# A nanobody against the loops of phage lambda protein D

A protein surface made largely of loops poses a mixed chemical problem. On this face of the bacteriophage lambda head decoration protein D, small nonpolar side chains lie among hydroxyls, amides and backbone groups. A binder has to displace water from the nonpolar parts without leaving the polar ones unpaired.

Target sequence: MTALSADRTTPRRERHKRHVPVGGAVKLYAGAMVGINAAGFLVPVTAVATLKAVARNERTVDNLLGANGAQVAETSLGTFRYENSASADLITRADIGSDAYGVDDQTVAKTSATNTRSVVGKIHDVDDQGVWVTFA

Starting nanobody: EVQLVESGGGLVQPGGSLRLSCVGSGRTGSIYFTGWYRQAPGQEPEFLARIFYDGDTLYADSVKGRFTISRDLAKSTVYLQMDYLKPEDTAVYYCNALDLETGKQAWGQGTQVTVSS

Backbone model:
């Protein structure tokens, strides 16, 4: 166990893609918001406040009959459009730049609903088709 | 943690019906599905049905058309309606739930269902 005493060749990767082991007994749909749970496995965004590294799932992975990590999913960072909430949780242009919170695997809101939702990303833009969310 | 308690088991005649209940308590907000399994003595546990957080359901072929899973979100309760019961349905019935946050499944203690003439 030592600090460096010589130059290091440090490997580089692209930051926008990640391959993550999928949680047991879950199914991840292509295009869905997915996040990493406390056990380190990828699960769909739901009303769970502690999901991390939320991203877009690229391809459907059906792990309904599998154990934790039996399959791997590819996720992408970037800016993608998801469904807006209604009423008190409706995201408006005034919310651009603020955190988006996950309601389910395709729907975002502007509040945490009393710490029942995870931050999924930053609100990049809002239009009549939905909310553009940046996963970084 | 989620805690699950089954009830509603008992003795029923062939052709009869029972409704099992699975009451959840504790931290239920992260449950992805709640489902039912059964196990007869000397046999492997058998999956029966699941109801997912969004209301979608999944049934084993062996019980499709006779068993119905449903829920009452306000009571944190999942039901298994079992119709036209056969002696082969005799088993201990367990509910389980997947906690999406931890990736762990919680299990109830089981409720006995006996179908005999």
């Amino acid at each position: 166990m030592t600090a460096l005493s010589a130059d290091r060749t440090t490997p580089r990767r692209e930051r926008h893609k990640r391959h993550v082991p999928v949680g047991g007994a879950v199914k991840l749909y292509a295009g869905a918001m997915v996040g990493i749970n406390a056990a380190g496995f990828l699960v769909p965004v739901t009303a769970v406040a502690t999901l991390k590294a939320v991203a877009r799932n690229e391809r459907t992975v059906d792990n309904l009959l599998g154990a934790n990590g039996a399959q791997v999913a590819e996720t992408s960072l970037g800016t993608f459009r998801y469904e807006n909430s209604a009423s008190a949780d409706l995201i408006t242009r005034a919310d651009i730049g603020s955190d988006a919170y996950g309601v389910d695997d395709q729907t975002v809101a502007k509040t945490s609903a009393t710490n029942t939702r995870s931050v999924v990303g930053k609100i990049h833009d809002v239009d009549d088709q939905g909310v553009w969310v940046t996963f970084a | 943690e989620v805690q699950l308690v089954e009830s509603g088991g008992g003795l029923v005649q062939p052709g009869g019906s029972l409704r099992l209940s699975c009451v959840g308590s504790g931290r239920t907000g992260s449950i992805y599905f709640t489902g039912w399994y059964r196990q007869a003595p000397g046999q492997e546990p058998e999956f029966l049905a699941r109801i997912f957080y969004d209301g979608d359901t999944l049934y084993a072929d062996s019980v499709k058309g006779r068993f119905t899973i449903s829920r009452d979100l306000a009571k944190s309760t999942v039901y298994l309606q079992m119709d036209y019961l056969k002696p082969e349905d005799t088993a201990v019935y367990y509910c389980n739930a997947l906690d999406l946050e931890t990736g762990k499944q919680a299990w109830g203690q089981g409720t006995q269902v006996t179908v005999s003439s």

Residues are numbered sequentially along each chain, not by an antibody convention. All structures and binding outcomes here are computational estimates, and none has been measured. Each variant is compared with the working design, the best one up to that point.

## CDR2 and the CDR3 glutamate

The first variant combines R50M in CDR2 with E101T in CDR3. The binder's R50 only grazes target L64, whereas E101 makes a backbone-to-backbone hydrogen bond with target A38, lies against V48 and T50, and hydrogen-bonds to T50. The pair is predicted to bind worse and is dropped. No reliable pose emerges. Threonine may be too short to replace glutamate, but the two changes cannot be separated.

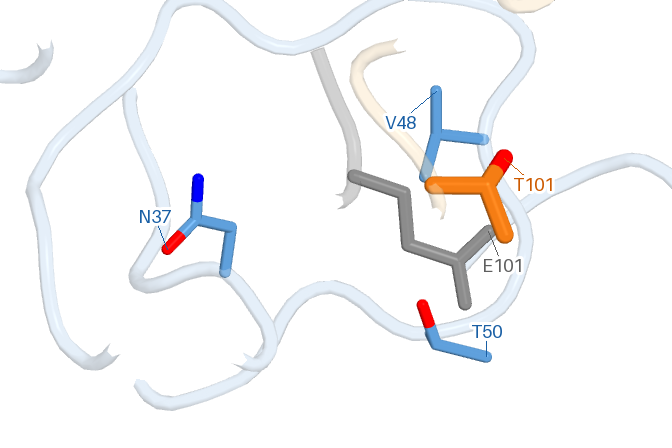
E101T near target N37, V48 and T50, with the variant laid onto the earlier design's pose; the old side chain is gray, the new one orange and the target blue. Each close-up shows one of several predicted models, with close polar atoms joined by dashes; the text goes by what most predictions agree on, which may be fewer bonds.

Y53K replaces a CDR2 tyrosine that rests against target T46. The calculation disfavors it, and the tyrosine stays. The variant's placement is uncertain, so one can only suggest that a flexible, positively charged chain suits this spot poorly, even with target D105 nearby.

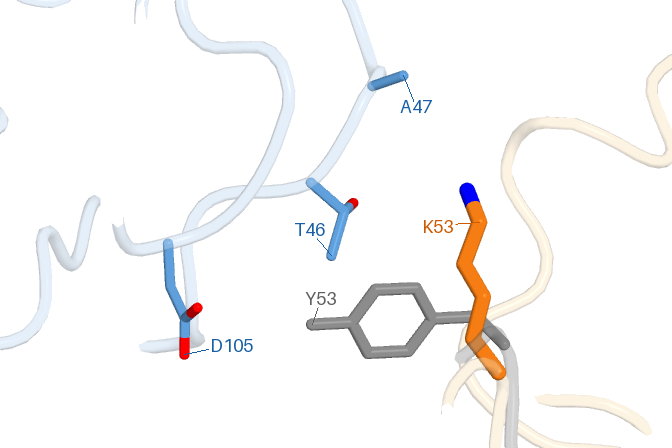
Y53K with target T46, A47 and D105.

D54N turns a carboxylate into an amide at a CDR2 position with no consistent target contact. This variant is predicted to bind much more tightly and becomes the working design. N54 still makes no lasting contact, but Y32 in CDR1 gains a hydrogen bond to the backbone of target K27. The effect appears indirect: removing the charge may alter the loops' conformation or their electrostatic fit to the target.

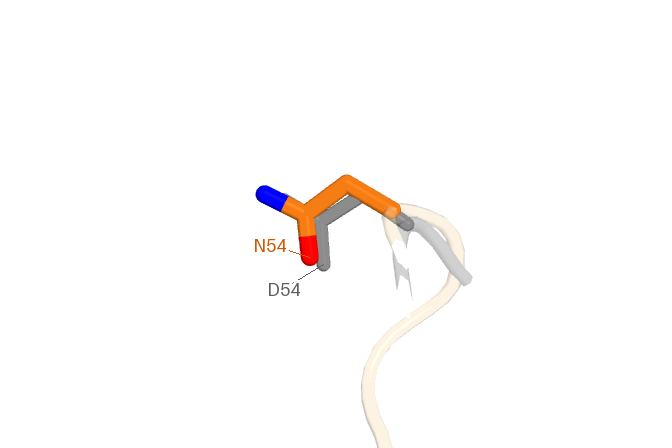
D54N, with no target residue close enough to be drawn.

The next variant pairs the reversal N54D with L58Y, also in CDR2. Neither old residue touches the target consistently. The combination is predicted to be strongly deleterious and is discarded. It yields no dependable pose. Restoring aspartate could explain the loss by itself, so little can be concluded about Y58.

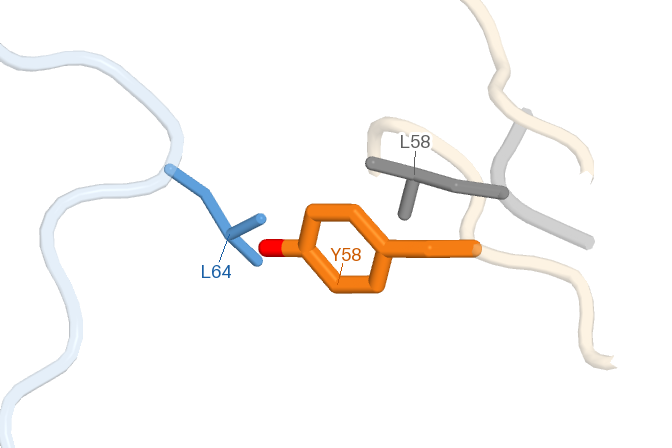
L58Y with target L64.

## Nonpolar side chains across the three loops

L100W and G103L both add bulk to CDR3. The binder's L100 hydrogen-bonds through its backbone to target N37 and nestles against V43, P44 and T46, while G103 just brushes N37 and N68. Binding is predicted to be far weaker, and the pair is not kept. The model cannot settle on a complex. Tryptophan may overfill the space that leucine occupies, although this variant does not isolate it.

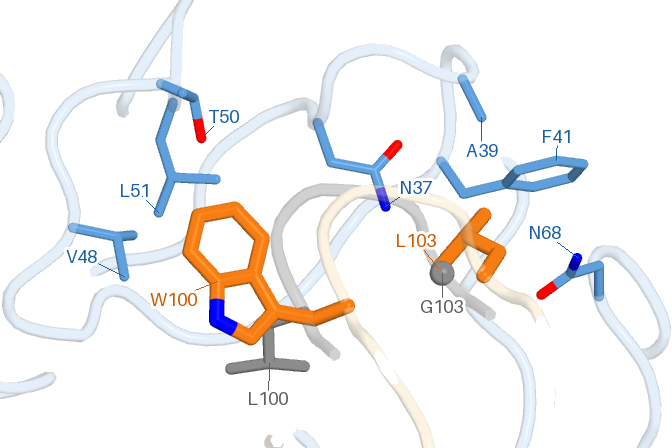
L100W and G103L with target N37, A39, F41, V48, T50, L51 and N68.

Y32E in CDR1 comes together with F52Y in CDR2. Y32 covers target V26 and P44 and bonds to the K27 backbone, and F52 leans on target L64. The calculation strongly disfavors the variant, so both original rings remain. No trustworthy pose is found. Each change adds polarity beside nonpolar target residues, and the charged glutamate seems the harsher of the two, but either could contribute.

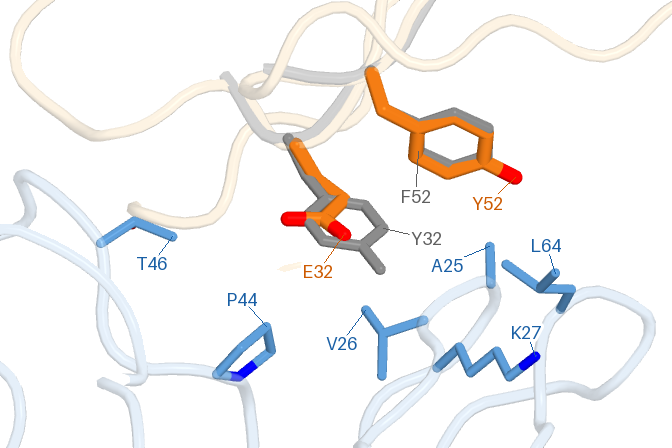
Y32E and F52Y with target A25, V26, K27, P44, T46 and L64, the variant laid onto the earlier design's pose.

Y53N puts a small, neutral amide in place of the ring beside target T46. It is predicted to be neutral, and the working design stands. N53 hardly reaches T46, and E101 no longer lies against T50, but the backbone of binder G29 gains a hydrogen bond to T46. The ring thus seems dispensable, perhaps because CDR1 can engage the same threonine.

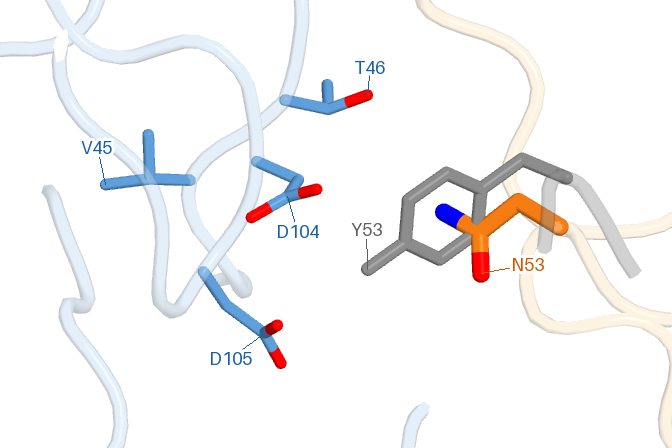
Y53N with target V45, T46, D104 and D105.

F33K changes a CDR1 phenylalanine that sits against target A25. Predicted binding is about the same, and the change is not adopted. K33 keeps that contact and adds a hydrogen bond to the A25 backbone. Elsewhere, Y53 meets target D105 and E101 loses its close fit against T50. Lysine's methylene groups probably stand in for the ring, with the new bond bringing no net gain.

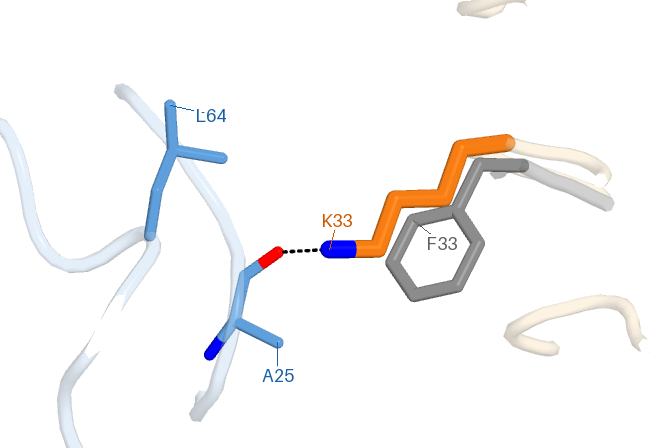
F33K with target A25 and L64.

Y53P substitutes proline for the tyrosine that contacts target T46. This variant is predicted to bind far worse and is set aside. P53 has no persistent contact, and Y32 loses its bond to the K27 backbone, although binder R50 gains one to the backbone of target L64. Since asparagine is tolerated here, losing the ring is an unlikely explanation. More plausibly, proline's constrained backbone distorts CDR2 and disturbs neighboring CDR1.

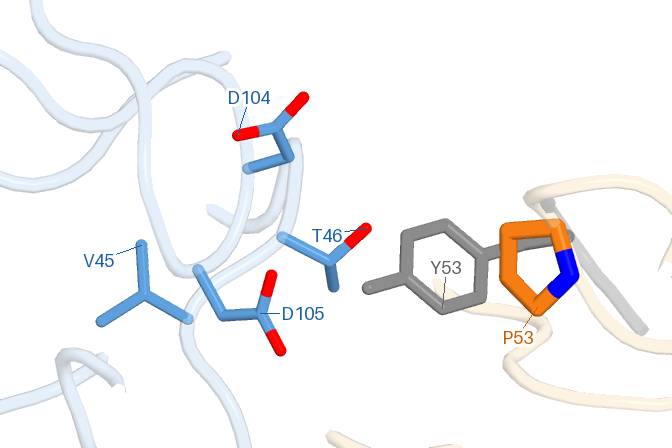
Y53P with target V45, T46, D104 and D105.

## The tip of CDR3 and its neighbors

E101S shortens the glutamate that bonds to target A38 and T50 and lies along V48 and T50. The change is predicted to be deleterious, and glutamate is retained. S101 preserves both hydrogen bonds, and R50 gains one to the L64 backbone, but the packing against V48 and T50 disappears. Glutamate's length therefore seems to matter. Because the T50 packing is also lost in neutral variants, V48 may be the more important partner.

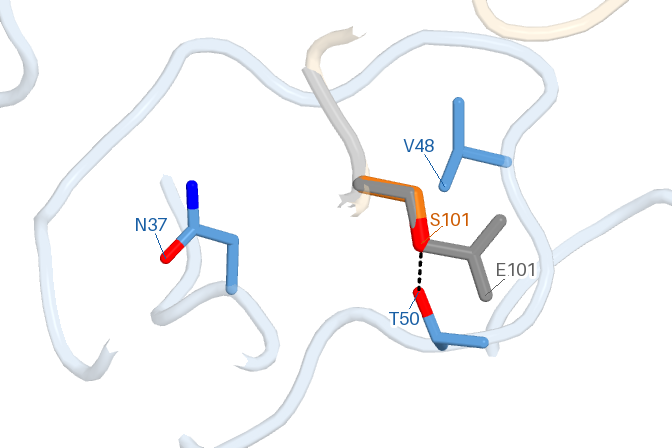
E101S with target N37, V48 and T50.

T102Y and G103L enlarge adjacent CDR3 residues. T102 only skims target N37 and A39, and G103 likewise N37 and N68. The calculation favors the pair, which enters the working design. Y102 now rests on target A38, and L103 reaches G23, F41 and V43. E101 gains a backbone hydrogen bond to N37 while giving up its packing against T50. Covering additional nonpolar surface is the likely benefit, though the credit cannot be divided. The result also points to L100W as the liability in the earlier variant containing G103L.

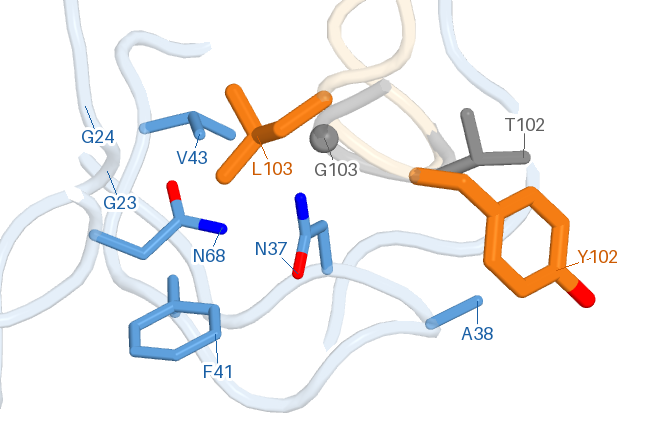
T102Y and G103L with target G23, G24, N37, A38, F41, V43 and N68.

G29I in CDR1 is combined with E101T. G29 lightly touches target T46 and A47, while E101 bonds to N37, A38 and T50 and contacts V48. The variant is predicted to bind much more weakly and is not carried forward. Its pose is unresolved. Threonine again shortens position 101, and isoleucine may crowd the T46 loop, but neither effect is isolated.

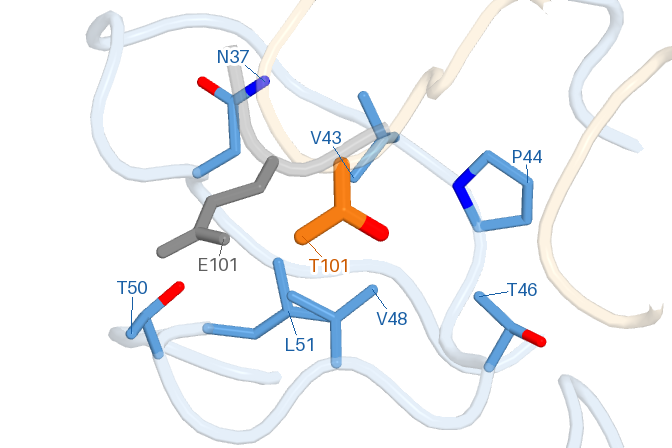
E101T with target N37, V43, P44, T46, V48, T50 and L51, the variant laid onto the earlier design's pose.

## The rim and the center of the interface

S30G in CDR1 accompanies L58D in CDR2. S30 makes glancing contact with target T46, A47 and V48, and L58 has no regular partner. Together they are predicted to be beneficial, and both join the working design. The new residues engage the target no more than the old ones did. However, G29 gains a backbone-to-backbone hydrogen bond with target A47, Y53 lies against D105, and E101 regains its packing against T50. Glycine's flexibility may let CDR1 approach more closely, though D58 could also contribute indirectly.

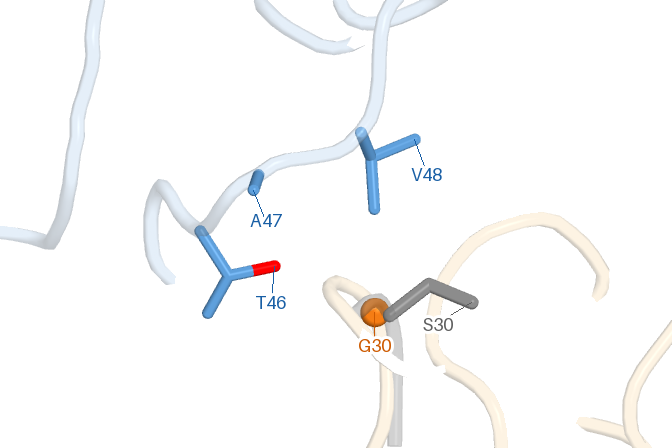
S30G with target T46, A47 and V48.

F52G and L103P alter the CDR2 ring against target L64 and the CDR3 leucine against G23, F41 and V43. The prediction is for far weaker binding, so neither is kept. No well-defined complex results. Both changes remove nonpolar bulk, and proline also restricts the backbone; any of these effects could be responsible.

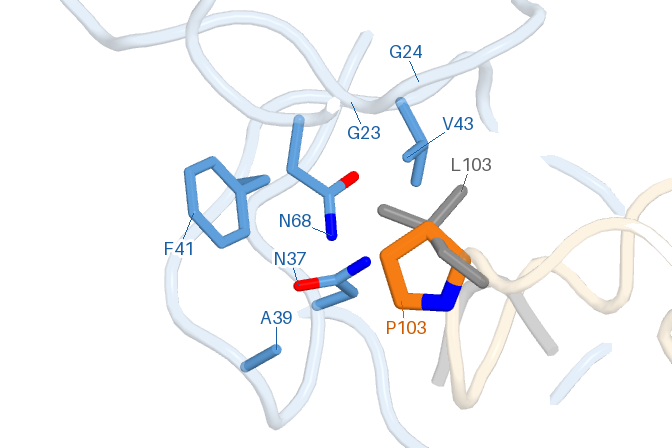
L103P with target G23, G24, N37, A39, F41, V43 and N68.

L100F and Y102W place larger side chains in CDR3. L100 bonds to target N37 and fits against V43, P44 and T46, while Y102 covers A38. The pair is strongly disfavored by the calculation and is dropped. The binder cannot be placed with confidence. Both variants with a ring at position 100 fare badly, which suggests a space suited to leucine, although each carries a second change.

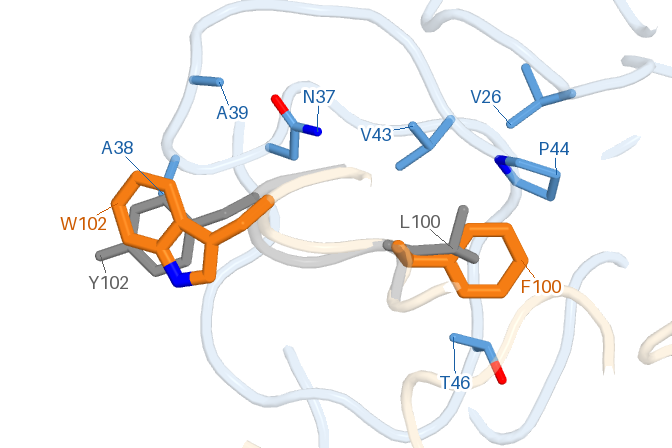
L100F and Y102W with target V26, N37, A38, A39, V43, P44 and T46.

## What protein D asks of a binder

The best design overall carries S30G, D54N, L58D, T102Y and G103L. It is predicted to bind far better than the starting nanobody, with a confidently modelled interface.

Final nanobody: EVQLVESGGGLVQPGGSLRLSCVGSGRTGGIYFTGWYRQAPGQEPEFLARIFYNGDTDYADSVKGRFTISRDLAKSTVYLQMDYLKPEDTAVYYCNALDLEYLKQAWGQGTQVTVSS

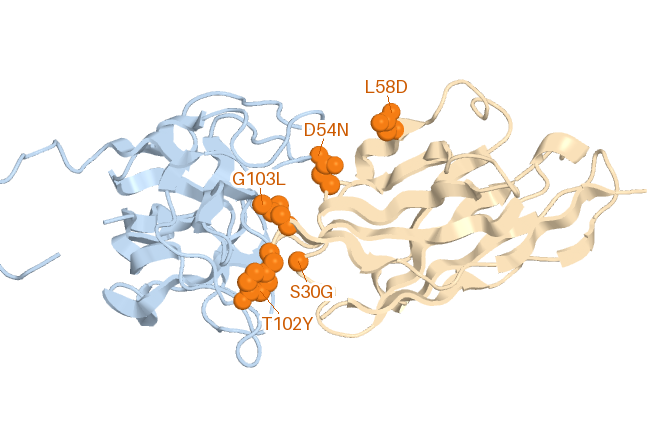
The final complex, with the target pale blue, the binder pale orange and side chains that differ from the start as orange spheres.

The predictions favor a CDR3 that combines backbone hydrogen bonds to target N37 and A38 with well-sized side chains. L100 fits against target V43, P44 and T46, and the long E101 reaches V48 and bonds to T50. Y102 and L103, favored as a pair, cover A38 and the G23, F41 and V43 patch, while L98 contacts A25.

In the other loops, the favored design keeps aromatic Y32 over target V26 and P44, bonded to the K27 backbone, and F52 against L64. Glycines at 29 and 30 accompany backbone bonds from G29 to target T46 and A47. Y53 bonds to target D105, although asparagine is tolerated there in an earlier design, as is lysine at 33. At position 54, neutral asparagine is strongly favored over aspartate despite making no steady contact.

The calculations argue against lysine or proline at 53 and against a shorter side chain at 101. On the less certain evidence of paired changes, they also discourage rings at 100, bulk at 29, added polarity at 32 and 52, and loss of nonpolar bulk at 52 and 103.